# Reshaping a minibinder against a DUF4892 domain-containing protein

The starting design is a 66-residue helical minibinder that lays its second helix across a DUF4892 domain-containing protein from Gammaproteobacteria.

Target sequence: MRSSAGGVHWSLLAVLLLMTLQARAEPPHTLLETLDASPHMQQVSHSSDAVIEHEIGLGAMQKIRGSWRFKGSERVTGERVRYTWQVRDGFTSNEVLDGLEAQLNSEGVLFACEGRSCGQGVQWANRVFGERVLYGRDDLQRYRVYDLADADQSYRLVLFSSARTADRQYLHAELYRIVTP

Starting binder: MPLSPEARALLAFLRRLLAAARNGKSPRQRRFYYFLAQGAARVIRRRFGDEVTDELDREFQEFEQQ

The predicted pose of the binder on its target:
């Protein structure tokens, strides 16, 4: 009596390999947590929620037929974490954004704008992000959207820096873990 | 006792930040990365507690001796 013994145990190897891949740290969340724990970053707000068909701007905020809209956008479904920080102690929000971007892969940039080309800062602060402290000078704002991948997961990182005065320097970050292609 | 793969990955991240704090192009950039490294150390200690404390202390002591 012969038995074919070949097929069952390679399935266990595949499961073990998938399990080890899933044990790695999530660098995108860790980057924001690291910034949040840094001495010169004062948390203004922090939250997490689920989003369904949420619009991420991939273009400037413009008024079109009486309504404020992005020139381009994508819709995402997944989990979102949000932070707003005041940048303190003589650093500017743009210096913090520059330092953060040096830790990111520039090939992942989906959209970037600076200054007046982003549109009106009051619309970014109030309409887009709902964080009044982000209102600043139109010529000092920067907006970034990154496509990030980490292991088997896809992310969007949204960054907005603003400033009014030397003491009013702010950075906003939203990290989306995408669950639907 | 060996550290988990997650702890090793985060310590590697800390080392990259400390390297940036040493090699940054300006004093302000170097200070920024040093403070970011302090943030990373706080995250690592929060996640792993006592098992990483000696390694964290060693990393910062080596940085300060340079």
């Amino acid at each position: 009596m012969r038995s074919s013994a070949g097929g069952v145990h390679w399935s266990l190897l595949a499961v073990l390999l998938l399990m080890t891949l899933q044990a790695r740290a999530e660098p995108p969340h860790t980057l924001l947590e690291t910034l949040d724990a840094s001495p010169h970053m004062q948390q203004v707000s922090h939250s997490s929620d689920a989003v369904i068909e949420h619009e991420i701007g991939l273009g400037a905020m413009q008024k079109i037929r009486g309504s404020w809209r992005f020139k381009g956008s994508e819709r995402v479904t997944g989990e979102r974490v949000r932070y707003t920080w005041q940048v303190r102690d003589g650093f500017t929000s743009n210096e913090v954004l520059d330092g953060l971007e040096a830790q990111l892969n520039s090939e992942g940039v989906l959209f970037a704008c600076e200054g007046r080309s982003c549109g009106q800062g009051v619309q970014w602060a109030n309409r887009v992000f709902g964080e009044r402290v982000l209102y600043g000078r139109d010529d000092l704002q920067r907006y970034r959207v990154y496509d990030l991948a980490d292991a088997d997961q896809s992310y969007r990182l949204v960054l907005f820096s603003s400033a009014r005065t030397a003491d009013r320097q702010y950075l906003h970050a939203e990290l989306y873990r995408i669950v639907t292609p | 006792m060996p550290l988990s793969p997650e702890a090793r990955a985060l310590l590697a991240f800390l080392r990259r930040l400390l390297a940036a704090a040493r090699n940054g192009k300006s004093p302000r950039q170097r200070r920024f990365y040093y403070f970011l490294a302090q943030g990373a150390a706080r995250v690592i200690r929060r996640r792993f507690g006592d098992e990483v404390t000696d390694e964290l202390d060693r990393e910062f002591q080596e940085f300060e001796q340079q």

At one end of that helix, binder R28 forms a salt bridge with target E95; at the other, binder R47 pairs with target E33. Between them, binder F32 rests on target V96 and G99, binder F35 on target P39, H40 and F91, and binder L36 on target T34 and L35. From the first helix, binder F13 reaches target T30 and T34.

All structures and binding changes here are computed predictions, not measurements. Each round makes swaps in the best binder so far, called the working design.

## Round 1: L17V+R28G+F32P

With L17V+R28G+F32P in place, predicted binding is weaker than for the starting design. G28 gives up the salt bridge to target E95 and a hydrogen bond to the target G90 backbone, although binder R31 takes over both. P32 loses target V96, while V17 settles against target Q103. Glycine and proline may also destabilize the second helix, but the swaps cannot be judged separately.

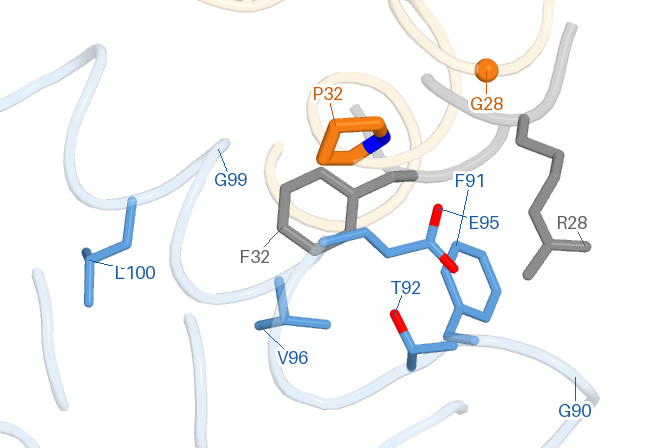
F32P and R28G beside target G90, E95, V96 and G99, with old side chains gray, new ones orange and target residues blue. Throughout, dashed lines are the polar contacts of just the one model drawn; only those that persist from model to model count as bonds in the text.

## Round 2: F13I+F35M+R47E

Against the working design, this variant loses on predicted affinity. I13 no longer reaches the target, and E47 forfeits both the hydrogen bond to target T30 and the salt bridge to target E33, whose charge it now shares. The binder shifts, with M35 lying along target S38 to M41. Either lost anchor could contribute.

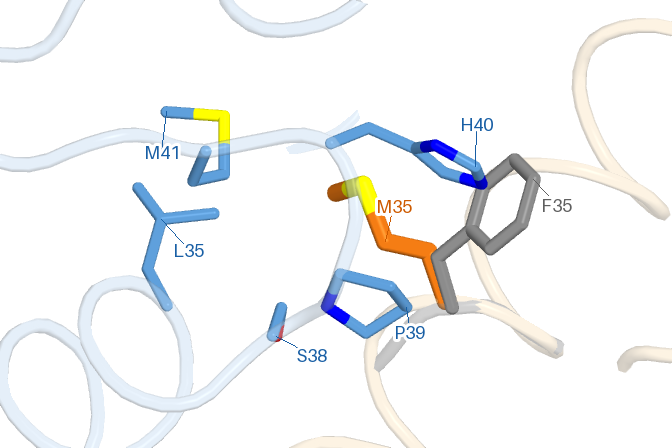
F35M beside target S38, P39, H40 and M41, with the old binder superimposed on the new pose.

## Round 3: L10H+G39L

If L10H+G39L is introduced, binding is expected to weaken sharply. No reliable bound arrangement emerges. In the working design, L10 only grazes target T30, and G39 lies just off target T34, A37 and S38, where a leucine plausibly has no room.

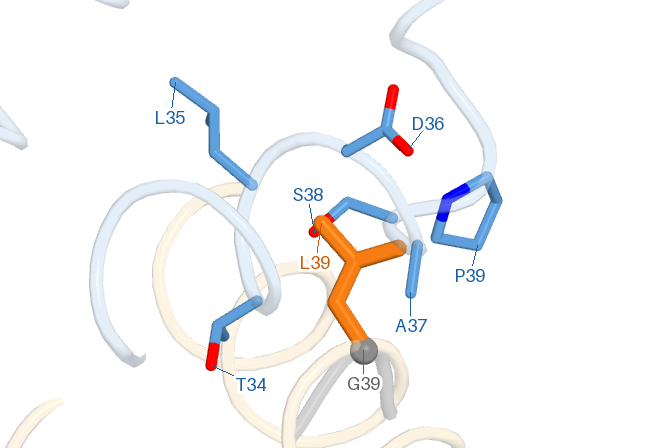
G39L near target T34, A37 and S38, with the variant superimposed on the earlier pose.

## Round 4: F13L+R42I

With F13L+R42I in place, modelled binding is weaker than for the working design. L13 meets target E26 instead of T30 and T34. I42 still touches target A37, but its hydrocarbon side chain cannot replace arginine's hydrogen bond to that backbone. A new bond from binder R16 to target Q103 apparently does not compensate.

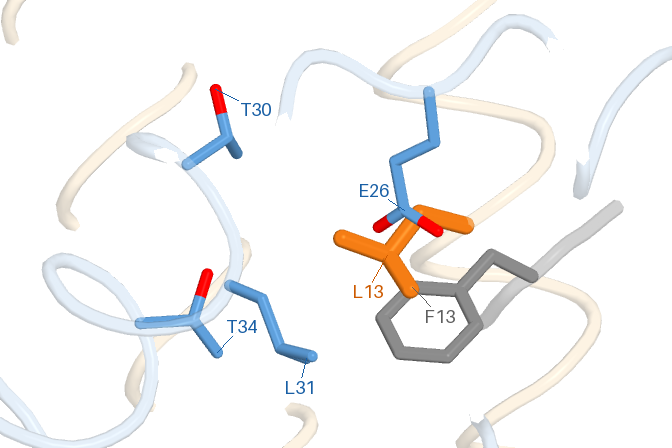
F13L among target E26, T30, L31 and T34.

## Round 5: E6P+Q61R

The E6P+Q61R variant wins on predicted affinity and becomes the working design. Neither position holds a lasting target contact before or after, although binder F32 gains contact with target F91. Proline can suit the start of a helix, but the contacts offer no clear explanation.

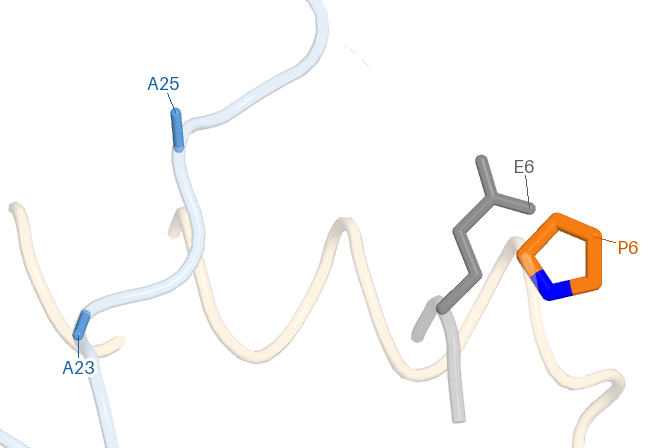
E6P with target A23 and A25.

## Round 6: G39A

If G39A is introduced, binding is predicted to weaken greatly. The added methyl group presses on target A37, while binder R31 and F35 lose target F91 and binder F32 loses target G99. This single swap suggests that even the smallest side chain wedges the helix away from its other contacts.

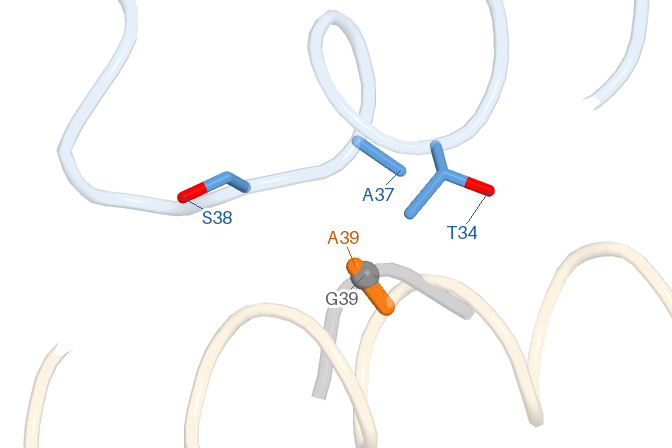
G39A facing target T34, A37 and S38.

## Round 7: F35L+Q38I+R42W

With these swaps in place, predicted binding is far weaker than for the working design, and the binder cannot be placed with confidence. The original residues all engage the target stretch from A37 to H40. Disturbing them together, with a bulky tryptophan replacing the hydrogen-bonding R42, may spoil that fit.

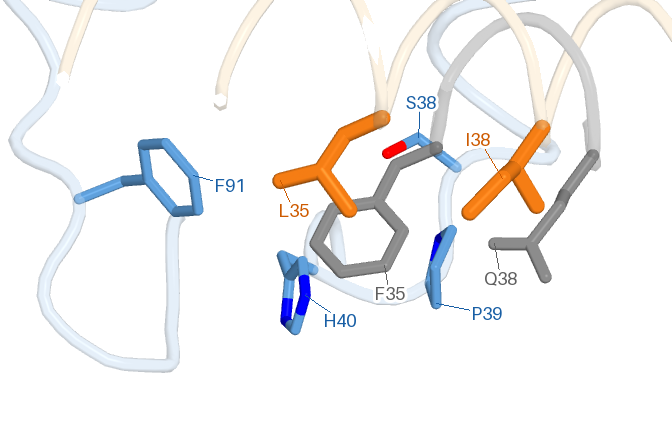
F35L and Q38I with target S38, P39, H40 and F91.

## Round 8: R16Y+A20R

Against the working design, R16Y+A20R loses heavily on computed affinity. R16 only brushes target R24 and E26, and neither new side chain finds a stable partner. Elsewhere, binder F13 loses target E26 and T34, and binder R28 loses its bond to target G90. The effect seems indirect, and its cause is unclear.

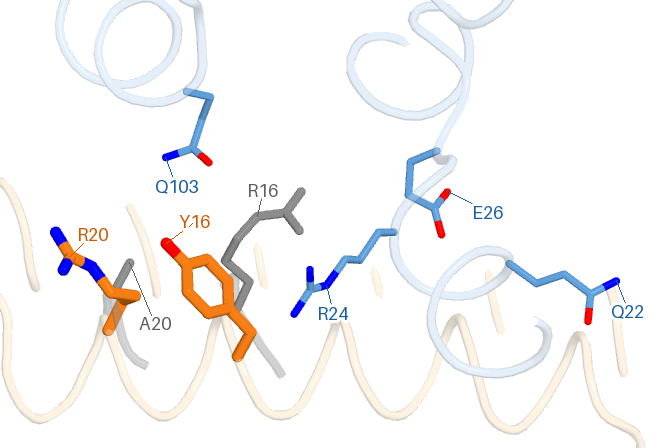
R16Y and A20R with target R24, E26 and Q103.

## Round 9: L10E+L17E+G39K

If these three charges are introduced, binding is expected to fall steeply. No dependable complex is predicted. The glutamates replace leucines resting on target T30 and Q103, while lysine puts a long side chain where even alanine fares poorly. Crowding at binder position 39 is a likely contributor.

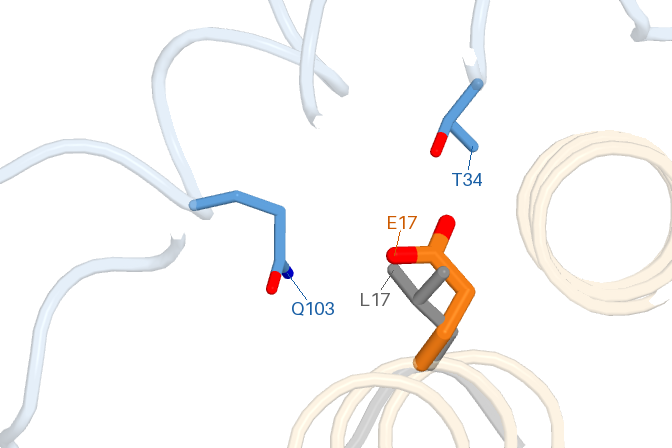
L17E near target T34 and Q103, with the variant overlaid on the earlier pose.

## Round 10: R16P+Y33L+R42E

With R16P+Y33L+R42E in place, modelled binding is much weaker than for the working design. The binder moves, and L33 meets target V8, giving up tyrosine's contacts with target G99 and Q103. E42 cannot donate a hydrogen bond to the target A37 backbone, and P16 may distort the first helix.

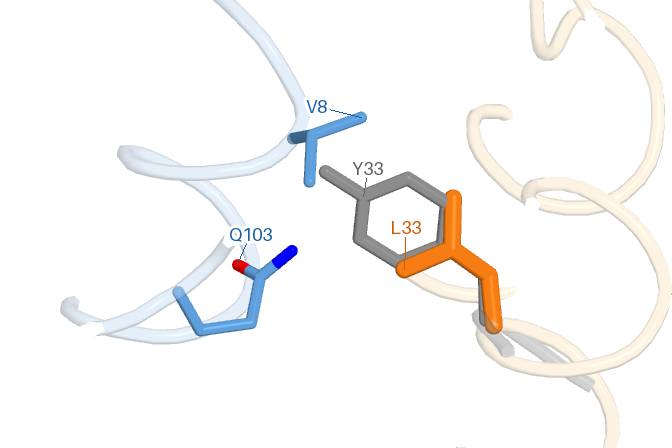
Y33L with target V8 and Q103, the old binder overlaid on the new pose.

## Round 11: F32L

Against the working design, F32L wins on predicted affinity and is carried forward. Leucine keeps target F91 and V96, trading target H40 and G99 for E95. Binder F13 gains target T30 and Q103, although binder L36 loses target T34 and L35. The smaller hydrophobic side chain may let the helices settle differently.

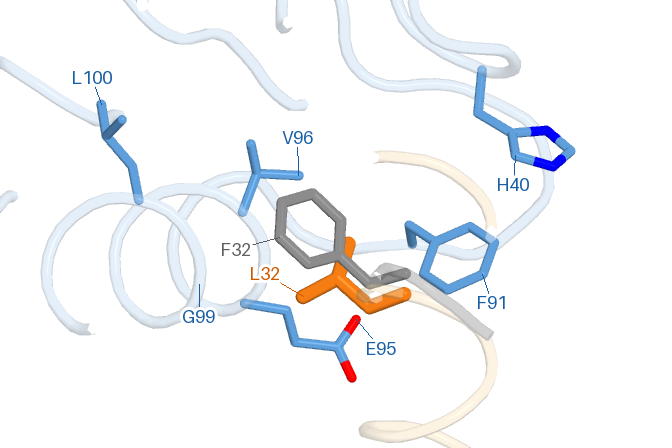
F32L among target H40, F91, E95, V96 and G99.

## Round 12: F35D

If F35D is introduced, predicted binding stays about the same, and the swap is not kept. Aspartate remains against target P39 and H40 and hydrogen-bonds to the latter, but loses target F91 and approaches the like-charged target D89. These effects may cancel, so an aromatic ring appears dispensable here.

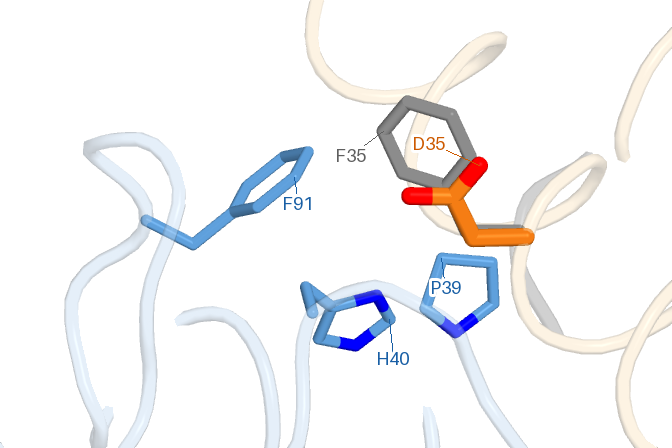
F35D beside target P39, H40 and F91.

## Round 13: G39A

With G39A now placed alongside L32, computed binding is far weaker than for the working design. Alanine contacts target T34, A37 and S38, while binder F13 loses target T34 and Q103, and binder R31 again loses target F91. Added local contact once more seems to cost the wider fit.

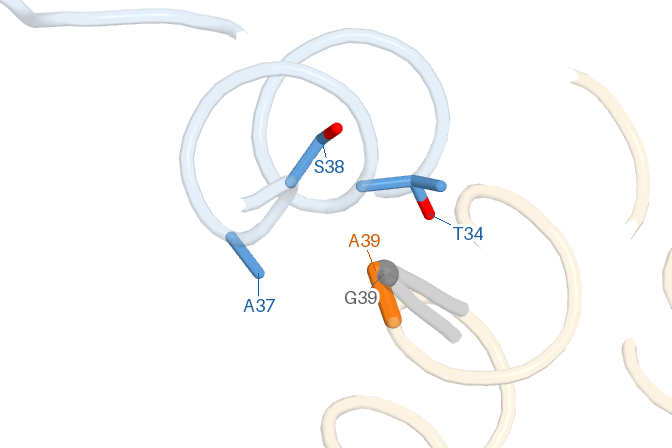
G39A beside target T34, A37 and S38.

## Round 14: L10D+L32F+Y33Q

This variant wins on modelled affinity and becomes the working design, undoing F32L. Q33 hydrogen-bonds to target Q103 and the target G99 backbone, where tyrosine had only leaned on target G99 and A102. The restored F32 covers target L35, F91, V96 and G99, while D10 scarcely reaches target T30. Binder Q29 also bonds to the target E95 backbone, and binder L36 regains target T34 and L35. Glutamine's amide plausibly suits this polar edge, but no swap can be credited alone.

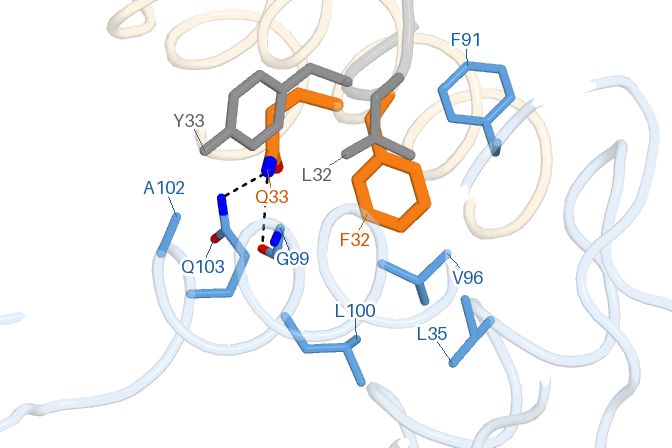
L32F and Y33Q among target L35, F91, V96, G99 and Q103.

## Round 15: L36Y+A40V+R47K

If L36Y+A40V+R47K is introduced, binding is predicted to weaken. The larger Y36 hydrogen-bonds to target E26 in a shifted pose, and binder F13 loses target T30, L31 and T34. V40, like alanine, only skims target T34. K47 keeps the positive charge but neither of arginine's bonds, perhaps because of its shorter reach or the shift itself.

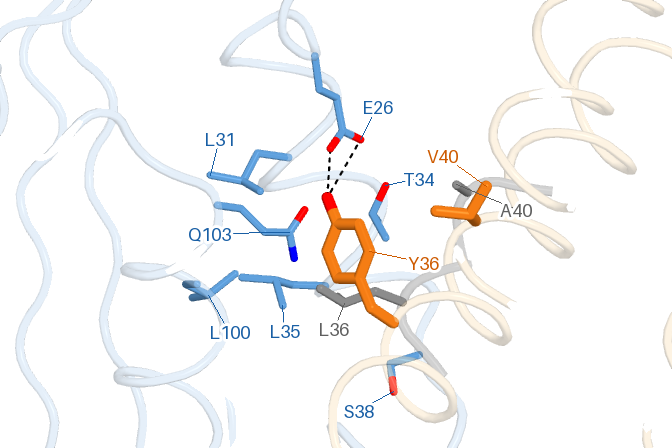
L36Y and A40V with target E26, L31, T34, L35 and Q103.

## What the target asks of a binder

The best design comes from round 14 and carries E6P+L10D+Y33Q+Q61R. It has a confidently modelled interface and is predicted to bind far better than the start.

Final binder: MPLSPPARADLAFLRRLLAAARNGKSPRQRRFQYFLAQGAARVIRRRFGDEVTDELDREFREFEQQ

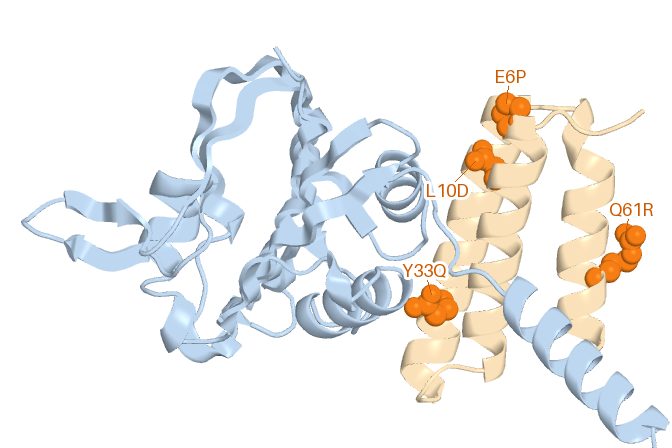
The final complex, with the target pale blue, the binder pale orange and side chains that differ from the start as orange spheres.

The predictions favor a second helix lying close to the target, with glycine at binder position 39. This is the clearest lesson, since alanine alone is very costly in two backgrounds. Hydrophobic binder residues F13 and L36 cover the target helix around T34, and phenylalanine or leucine at binder position 32 covers target F91 and V96. Binder position 35 accepts either phenylalanine or aspartate against target P39 and H40.

Around this core, the favored design uses polar side chains: R28 for target G90 and E95, Q33 for target G99 and Q103, R42 for the target A37 backbone, and R47 for target T30 and E33. Support for these comes from combined swaps, so it is less certain. With the same caution, the predictions argue against prolines within the contact helices, extra bulk at binder position 36, and replacing F13 or the anchoring arginines.